# Designing a minibinder against peptidoglycan-associated lipoprotein

How can a small helical protein grip a surface where aromatic rings and a methionine lie among hydroxyls, carboxylates and exposed backbone? It must cover the nonpolar groups without stranding the polar ones away from water. That is the problem posed by this site on peptidoglycan-associated lipoprotein from Alphaproteobacteria. All structures here, and all gains or losses in binding, are computed rather than measured.

Target sequence: MEDMDTQESLDAASEASLIYFGYDRYDLSSDARTGLQAQASWLQAHSSVKVTVEGHCDERGTREYNLALGDRRANSVKNYLVALGIDPSRIHTVSYGKERPAVTGTGATSWSMNRRGYTRVN

Starting binder, 66 residues: SAEELSKIFRKEVKKMSKNVLLNFASIVLDAVEEALEEGDNITDDKIGGYLKSDIEFLKKALEKYQ

Folding the sequences together gives this model.
């Protein structure tokens, strides 16, 4: 089978185009790092592909605070992929702060769904 | 609504692959534990009524990876 440069191929190979974060944190859990190792392997096998890592937050806090936090989350993912050998020029970051929620609502489960990093194939 | 949020939560959990679910579940369970320790106002009837059920659903989804 020929290699494919698609989001579906990344998702299948990595099992983790989504990374979740704890409240007010941007560090990567051990399970998140396992998922990123698979992403890095996929990126090495698909050397022409560039990705954008999106950083997202839950509703708590100011828009400005969450814009910065989302940026830190996206860069945590990028920095880990770079540490695994991926050229930084292949990885762009964007923060949406709390402006692009996966779900709108209060509570631990809703907020946990929003605190995420997402690796999107360009 | 709390009901709609619960439906979305369960739908997302069903779609998760192994590594995504493991990462997500650890985050959710830690968040719930932290909220309970702080005596948080998260006991709102609408949200609290679905929270216990949603956590049980999450735990069942994890059973296949034990």
């Amino acid at each position: 089978m020929e290699d494919m440069d698609t989001q579906e191929s990344l998702d299948a190979a990595s099992e983790a185009s989504l990374i979740y974060f704890g409240y007010d944190r941007y560090d990567l859990s051990s399970d998140a790092r396992t998922g990123l190792q698979a992403q890095a392997s996929w990126l090495q096998a698909h050397s022409s592909v560039k990705v954008t890592v999106e950083g997202h937050c839950d509703e708590r806090g100011t828009r400005e605070y969450n814009l910065a936090l989302g940026d830190r989350r996206a860069n945590s993912v990028k920095n880990y992929l770079v540490a695994l050998g991926i050229d930084p020029s292949r990885i762009h970051t964007v923060s949406y702060g709390k402006e692009r929620p996966a779900v709108t609502g209060t509570g631990a489960t809703s907020w946990s769904m929003n605190r995420r990093g997402y690796t999107r194939v360009n | 609504s709390a009901e709609e949020l619960s439906k979305i939560f369960r739908k997302e959990v069903k779609k998760m692959s192994k590594n995504v679910l493991l990462n997500f579940a650890s985050i959710v369970l830690d968040a719930v534990e932290e909220a309970l320790e702080e005596g948080d106002n998260i006991t709102d009837d609408k949200i609290g009524g679905y929270l216990k059920s949603d956590i049980e659903f999450l735990k069942k989804a994890l059973e296949k990876y034990q």

Initially, binder helix 1 lies against target Val103, Gly105, Thr109 and Met113, while helix 2 crosses the region around target Tyr20. Each variant mutates the working design, meaning the best binder so far, and is compared with it.

1. Glu12Asp gives a much poorer predicted binder. In helix 1, Glu12 rests against target Met113, whereas the variant cannot be placed reliably on the target. Aspartate keeps the charge but loses a methylene, which may bring the carboxylate too close to a nonpolar contact.

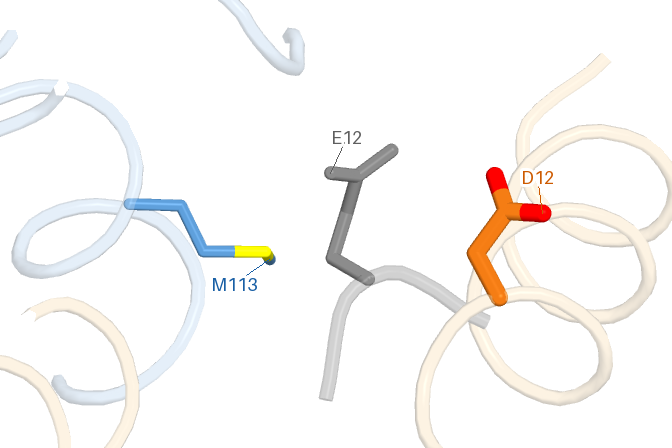
Glu12Asp near target Met113, overlaid on the earlier pose, with the old side chain gray, the new one orange and target residues blue. In every panel, a dashed line is a polar contact in that particular model; a bond that most other predictions lack is treated as absent in the text.

2. With Phe24Lys + Ile47Met, the modelled interface deteriorates sharply. Phe24 in helix 2 meets target Tyr20, Ser112 and Met113, while binder loop residue Ile47 has no steady contact. No dependable complex emerges. Putting charge in place of the ring is the likelier cause, though the mutations are not separated.

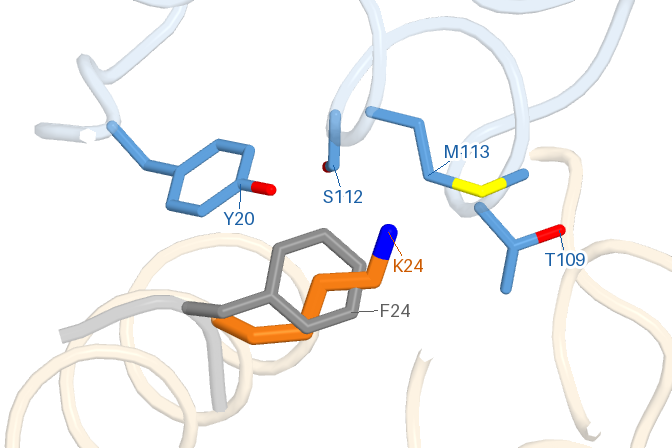
Phe24Lys overlaid on the earlier pose, with target Tyr20, Thr109, Ser112 and Met113.

3. Ile8Pro + Phe24Thr comes out far behind in the prediction. Ile8 in helix 1 had touched target Val103, and now the whole binder's placement is uncertain. Proline may disrupt the helix, and threonine probably cannot fill the ring's space. Either could suffice.

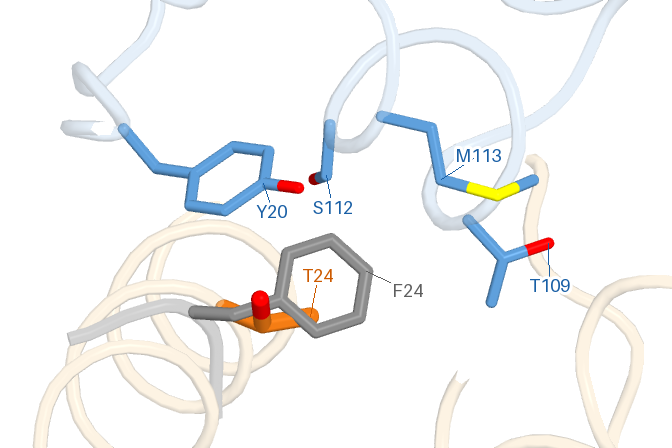
Phe24Thr overlaid on the earlier pose, with target Tyr20, Thr109, Ser112 and Met113.

4. Ile55Val is expected to enhance affinity greatly and enters the working design. Neither side chain at this helix 3 position steadily contacts the target. Elsewhere, binder Tyr50 gains target Ala108 and Thr109, binder Ile8 gains target Met113, and binder Leu5 leaves target Gly105. Removing one carbon may let the helices settle differently.

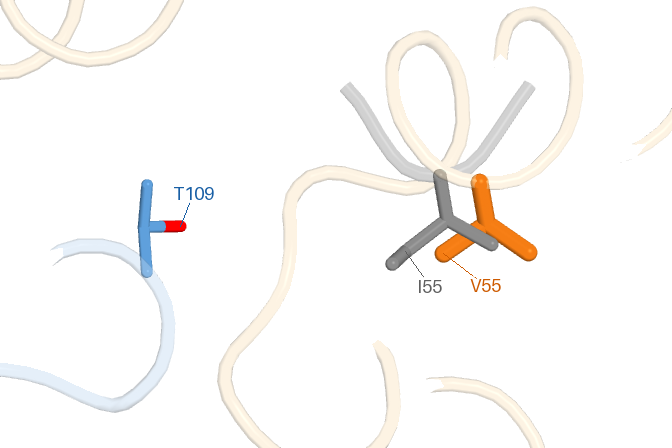
Ile55Val with target Thr109.

5. The predicted effect of Tyr50Arg is strongly negative. The loop tyrosine lies against target Ala108, Thr109 and Ser112, but arginine finds no lasting partner. Binder Ile8 also loses target Met113, and binder Leu5 returns to target Gly105. This uncharged patch seems to suit a ring better than a flexible cation.

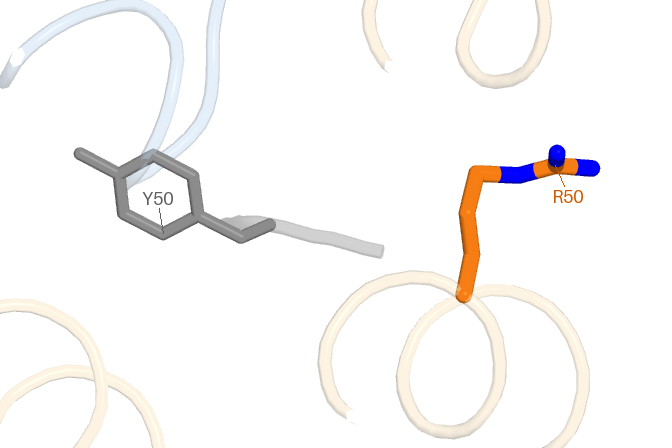
Tyr50Arg, with the old binder overlaid on the new pose.

6. Asn23Met makes a far poorer predicted binder. From helix 2, Asn23 hydrogen-bonds to target Ser29 and the backbone of target Tyr20. Methionine stays against target Asp31 and Ala32 and reaches Ile19, but forms neither bond, and other binder residues lose contacts too. Nonpolar bulk apparently cannot replace the amide.

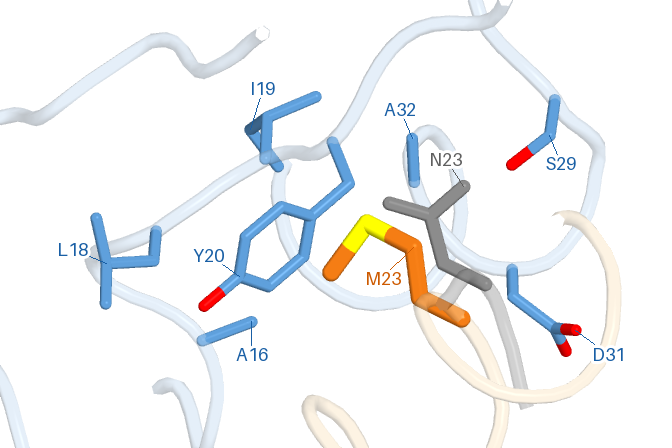
Asn23Met among target Ile19, Tyr20, Ser29, Asp31 and Ala32.

7. Leu22Arg leaves predicted binding about the same and is not kept. Leucine in helix 2 touches target Asp31, and arginine adds a salt bridge to that contact. The cost of stripping water from both charges may cancel their attraction.

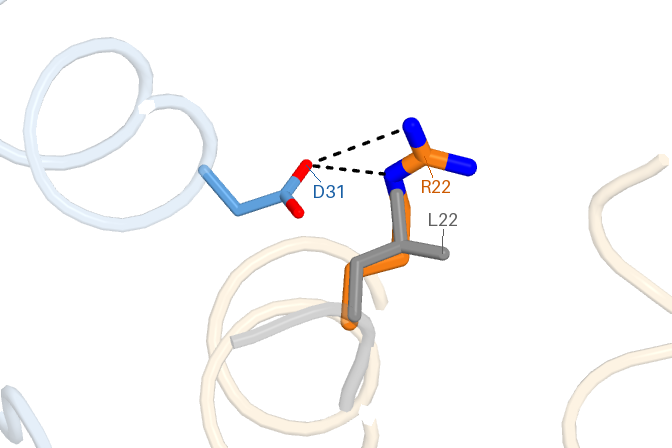
Leu22Arg beside target Asp31.

8. With Tyr50Phe, the modelled interface improves, and the mutation is carried forward. Phenylalanine covers the same target Ala108, Thr109 and Ser112, so the contacts alone do not explain the gain. Perhaps the ring does the useful work, while the hydroxyl is costly to bury.

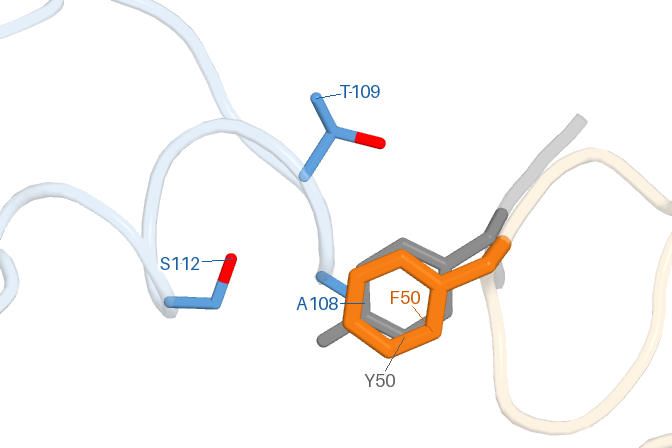
Tyr50Phe with target Ala108, Thr109 and Ser112.

9. Asn23His is expected to reduce affinity severely. The arrangement with hydrogen bonds to target Tyr20 and Ser29 gives way to an uncertain one. Histidine can also donate and accept such bonds, so this result and the methionine variant suggest that asparagine's size and geometry matter.

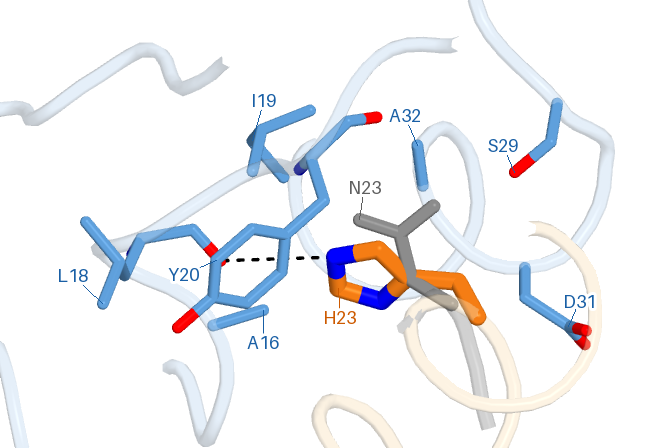
Asn23His among target Tyr20, Ser29, Asp31 and Ala32.

10. Asn19Leu + Phe24Trp falls far behind in the prediction. In helix 2, Leu19 loses a backbone hydrogen bond with target Glu15 and trades target Gly35 for Thr34. Trp24 retains phenylalanine's partners and adds a hydrogen bond to target Ser112. The larger ring may fit poorly despite that bond, but neither mutation is tested alone.

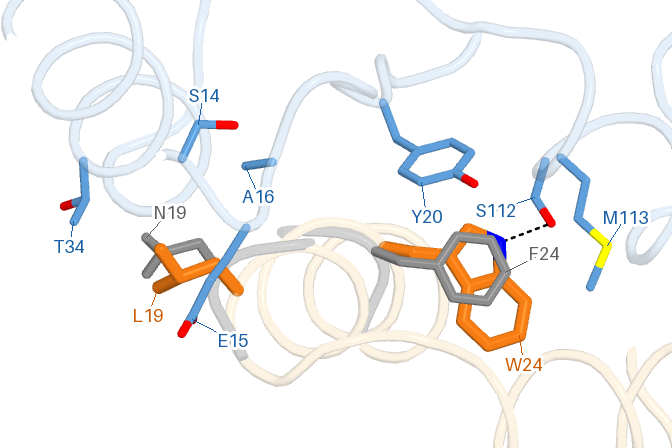
Asn19Leu + Phe24Trp with target Glu15, Tyr20, Thr34, Ser112 and Met113.

11. Glu12Thr + Ile27Thr is a better predicted binder and becomes the working design. Thr12 still meets target Met113, and Thr27 in helix 2 still meets target Tyr20, Phe21 and Gly22, while binder Asn19 loses target Gly35. Removing charge beside the methionine could help, consistent with Glu12Asp, but the credit belongs to the pair.

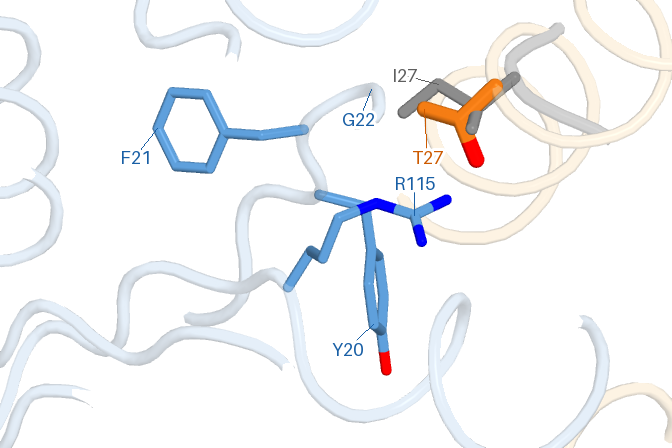
Ile27Thr with target Tyr20, Phe21, Gly22 and Arg115.

12. For Ser17Glu + Asp54Ser, the predicted effect is strongly negative. Loop residue Ser17 hydrogen-bonds to the backbone of target Glu15, while Asp54 in helix 3 only grazes target Thr109. The variant finds no convincing position. Glutamate removes the hydroxyl and may repel target Glu15, though Asp54Ser could contribute.

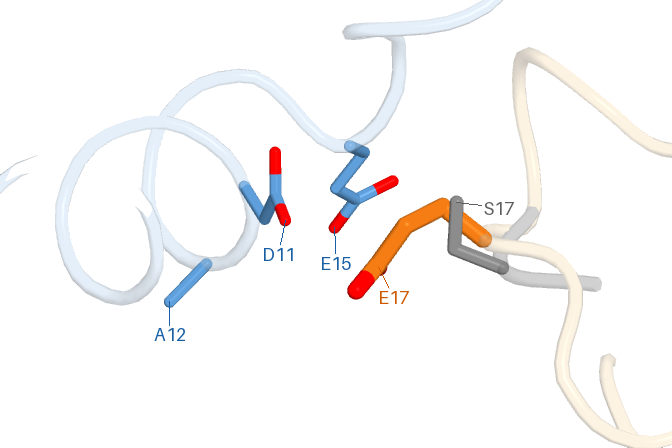
Ser17Glu overlaid on the earlier pose, with target Asp11, Ala12 and Glu15.

13. The modelled interface deteriorates badly with Met16Arg + Asn19Ala. Beforehand, loop residue Met16 leans on target Tyr20 and Asn19 hydrogen-bonds to target Glu15. Afterward, the complex is too uncertain to read. Losing nonpolar cover for the tyrosine is plausible as a cause, but is not isolated.

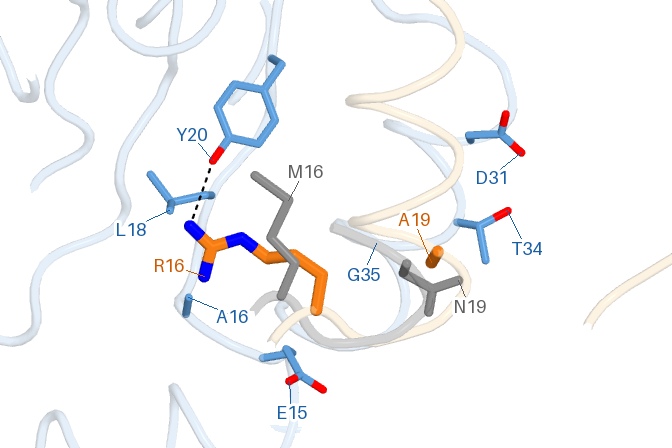
Met16Arg + Asn19Ala with target Glu15, Ala16, Tyr20 and Thr34.

14. Phe9Val is expected to reduce affinity greatly. Phe9 in helix 1 spans target Thr109 and Met113, and with valine no reliable binding arrangement appears. The short, branched side chain probably cannot cover the same surface.

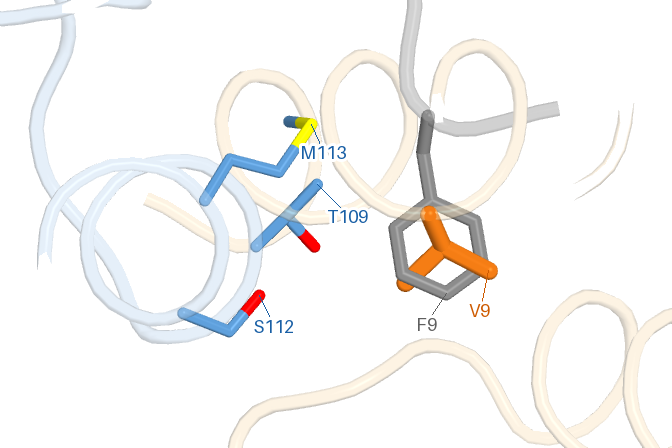
Phe9Val overlaid on the earlier pose, with target Thr109, Ser112 and Met113.

15. Gly48Phe comes out far behind in the prediction. Both residues merely brush target Ala108, so the contacts offer no explanation. Glycine may permit a loop shape that positions binder Phe50.

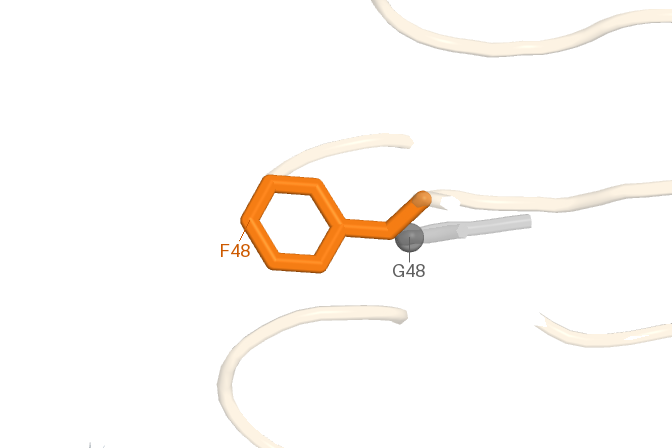
Close-up of Gly48Phe in the binder.

16. Leu5Asn yields a poorer predicted binder. Leucine in helix 1 skims target Val103, Thr104, Thr106, Thr109 and Ser110, and asparagine keeps all but Val103. Weaker nonpolar contact or a less stable helix could account for the decline.

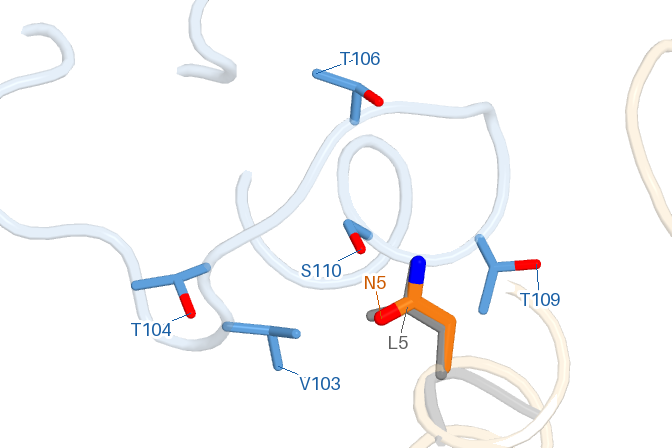
Leu5Asn with target Val103, Thr104, Thr106, Thr109 and Ser110.

17. The predicted effect of Asn19Met is roughly neutral, and the working design keeps asparagine. Methionine exchanges the hydrogen bond to target Glu15 for contact with target Thr34. This tolerance hints that the partner mutations drove the losses seen with Asn19Leu and Asn19Ala, without proving it.

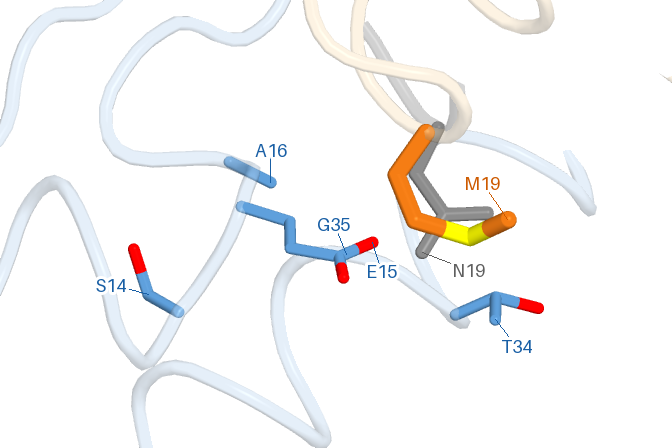
Asn19Met with target Ser14, Glu15, Ala16, Thr34 and Gly35.

The best design overall carries Glu12Thr + Ile27Thr + Tyr50Phe + Ile55Val. It is a far better predicted binder than the start, with a confidently modelled interface.

Final sequence: SAEELSKIFRKTVKKMSKNVLLNFASTVLDAVEEALEEGDNITDDKIGGFLKSDVEFLKKALEKYQ

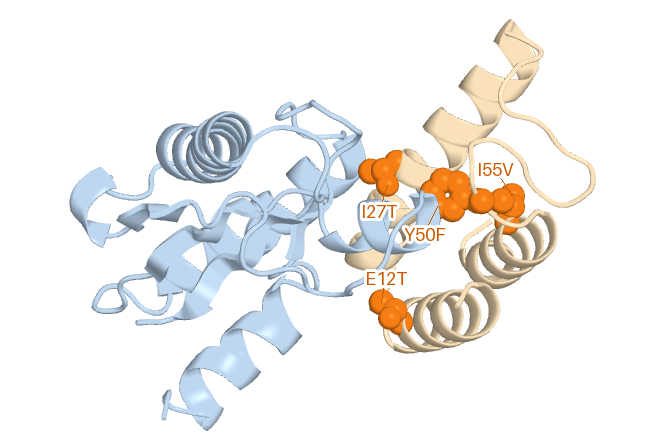
The final complex, with the target pale blue, the binder pale orange and side chains that differ from the start as orange spheres.

The predictions favor a binder that covers target Tyr20 and Met113 with mostly nonpolar groups. Binder Phe24 bridges the two, with Met16 and Val20 on the tyrosine side and Ile8 and Phe9 on the methionine side. Binder position 50 does best with a plain phenyl ring over target Ala108, Thr109 and Ser112. Small polar side chains, binder Asn23 and probably Ser17, suit the target's exposed backbone. Within the binder, the predictions also favor Val55, Gly48, Leu5 and the threonine pair at 12 and 27, while positions 19 and 22 allow some variation.

They argue against shrinking binder Phe9, replacing Asn23, crowding position 48, or placing aspartate at 12 or arginine at 50. Less directly, the paired mutations warn against replacing binder Phe24, putting proline in helix 1, or adding charge at 16 or 17.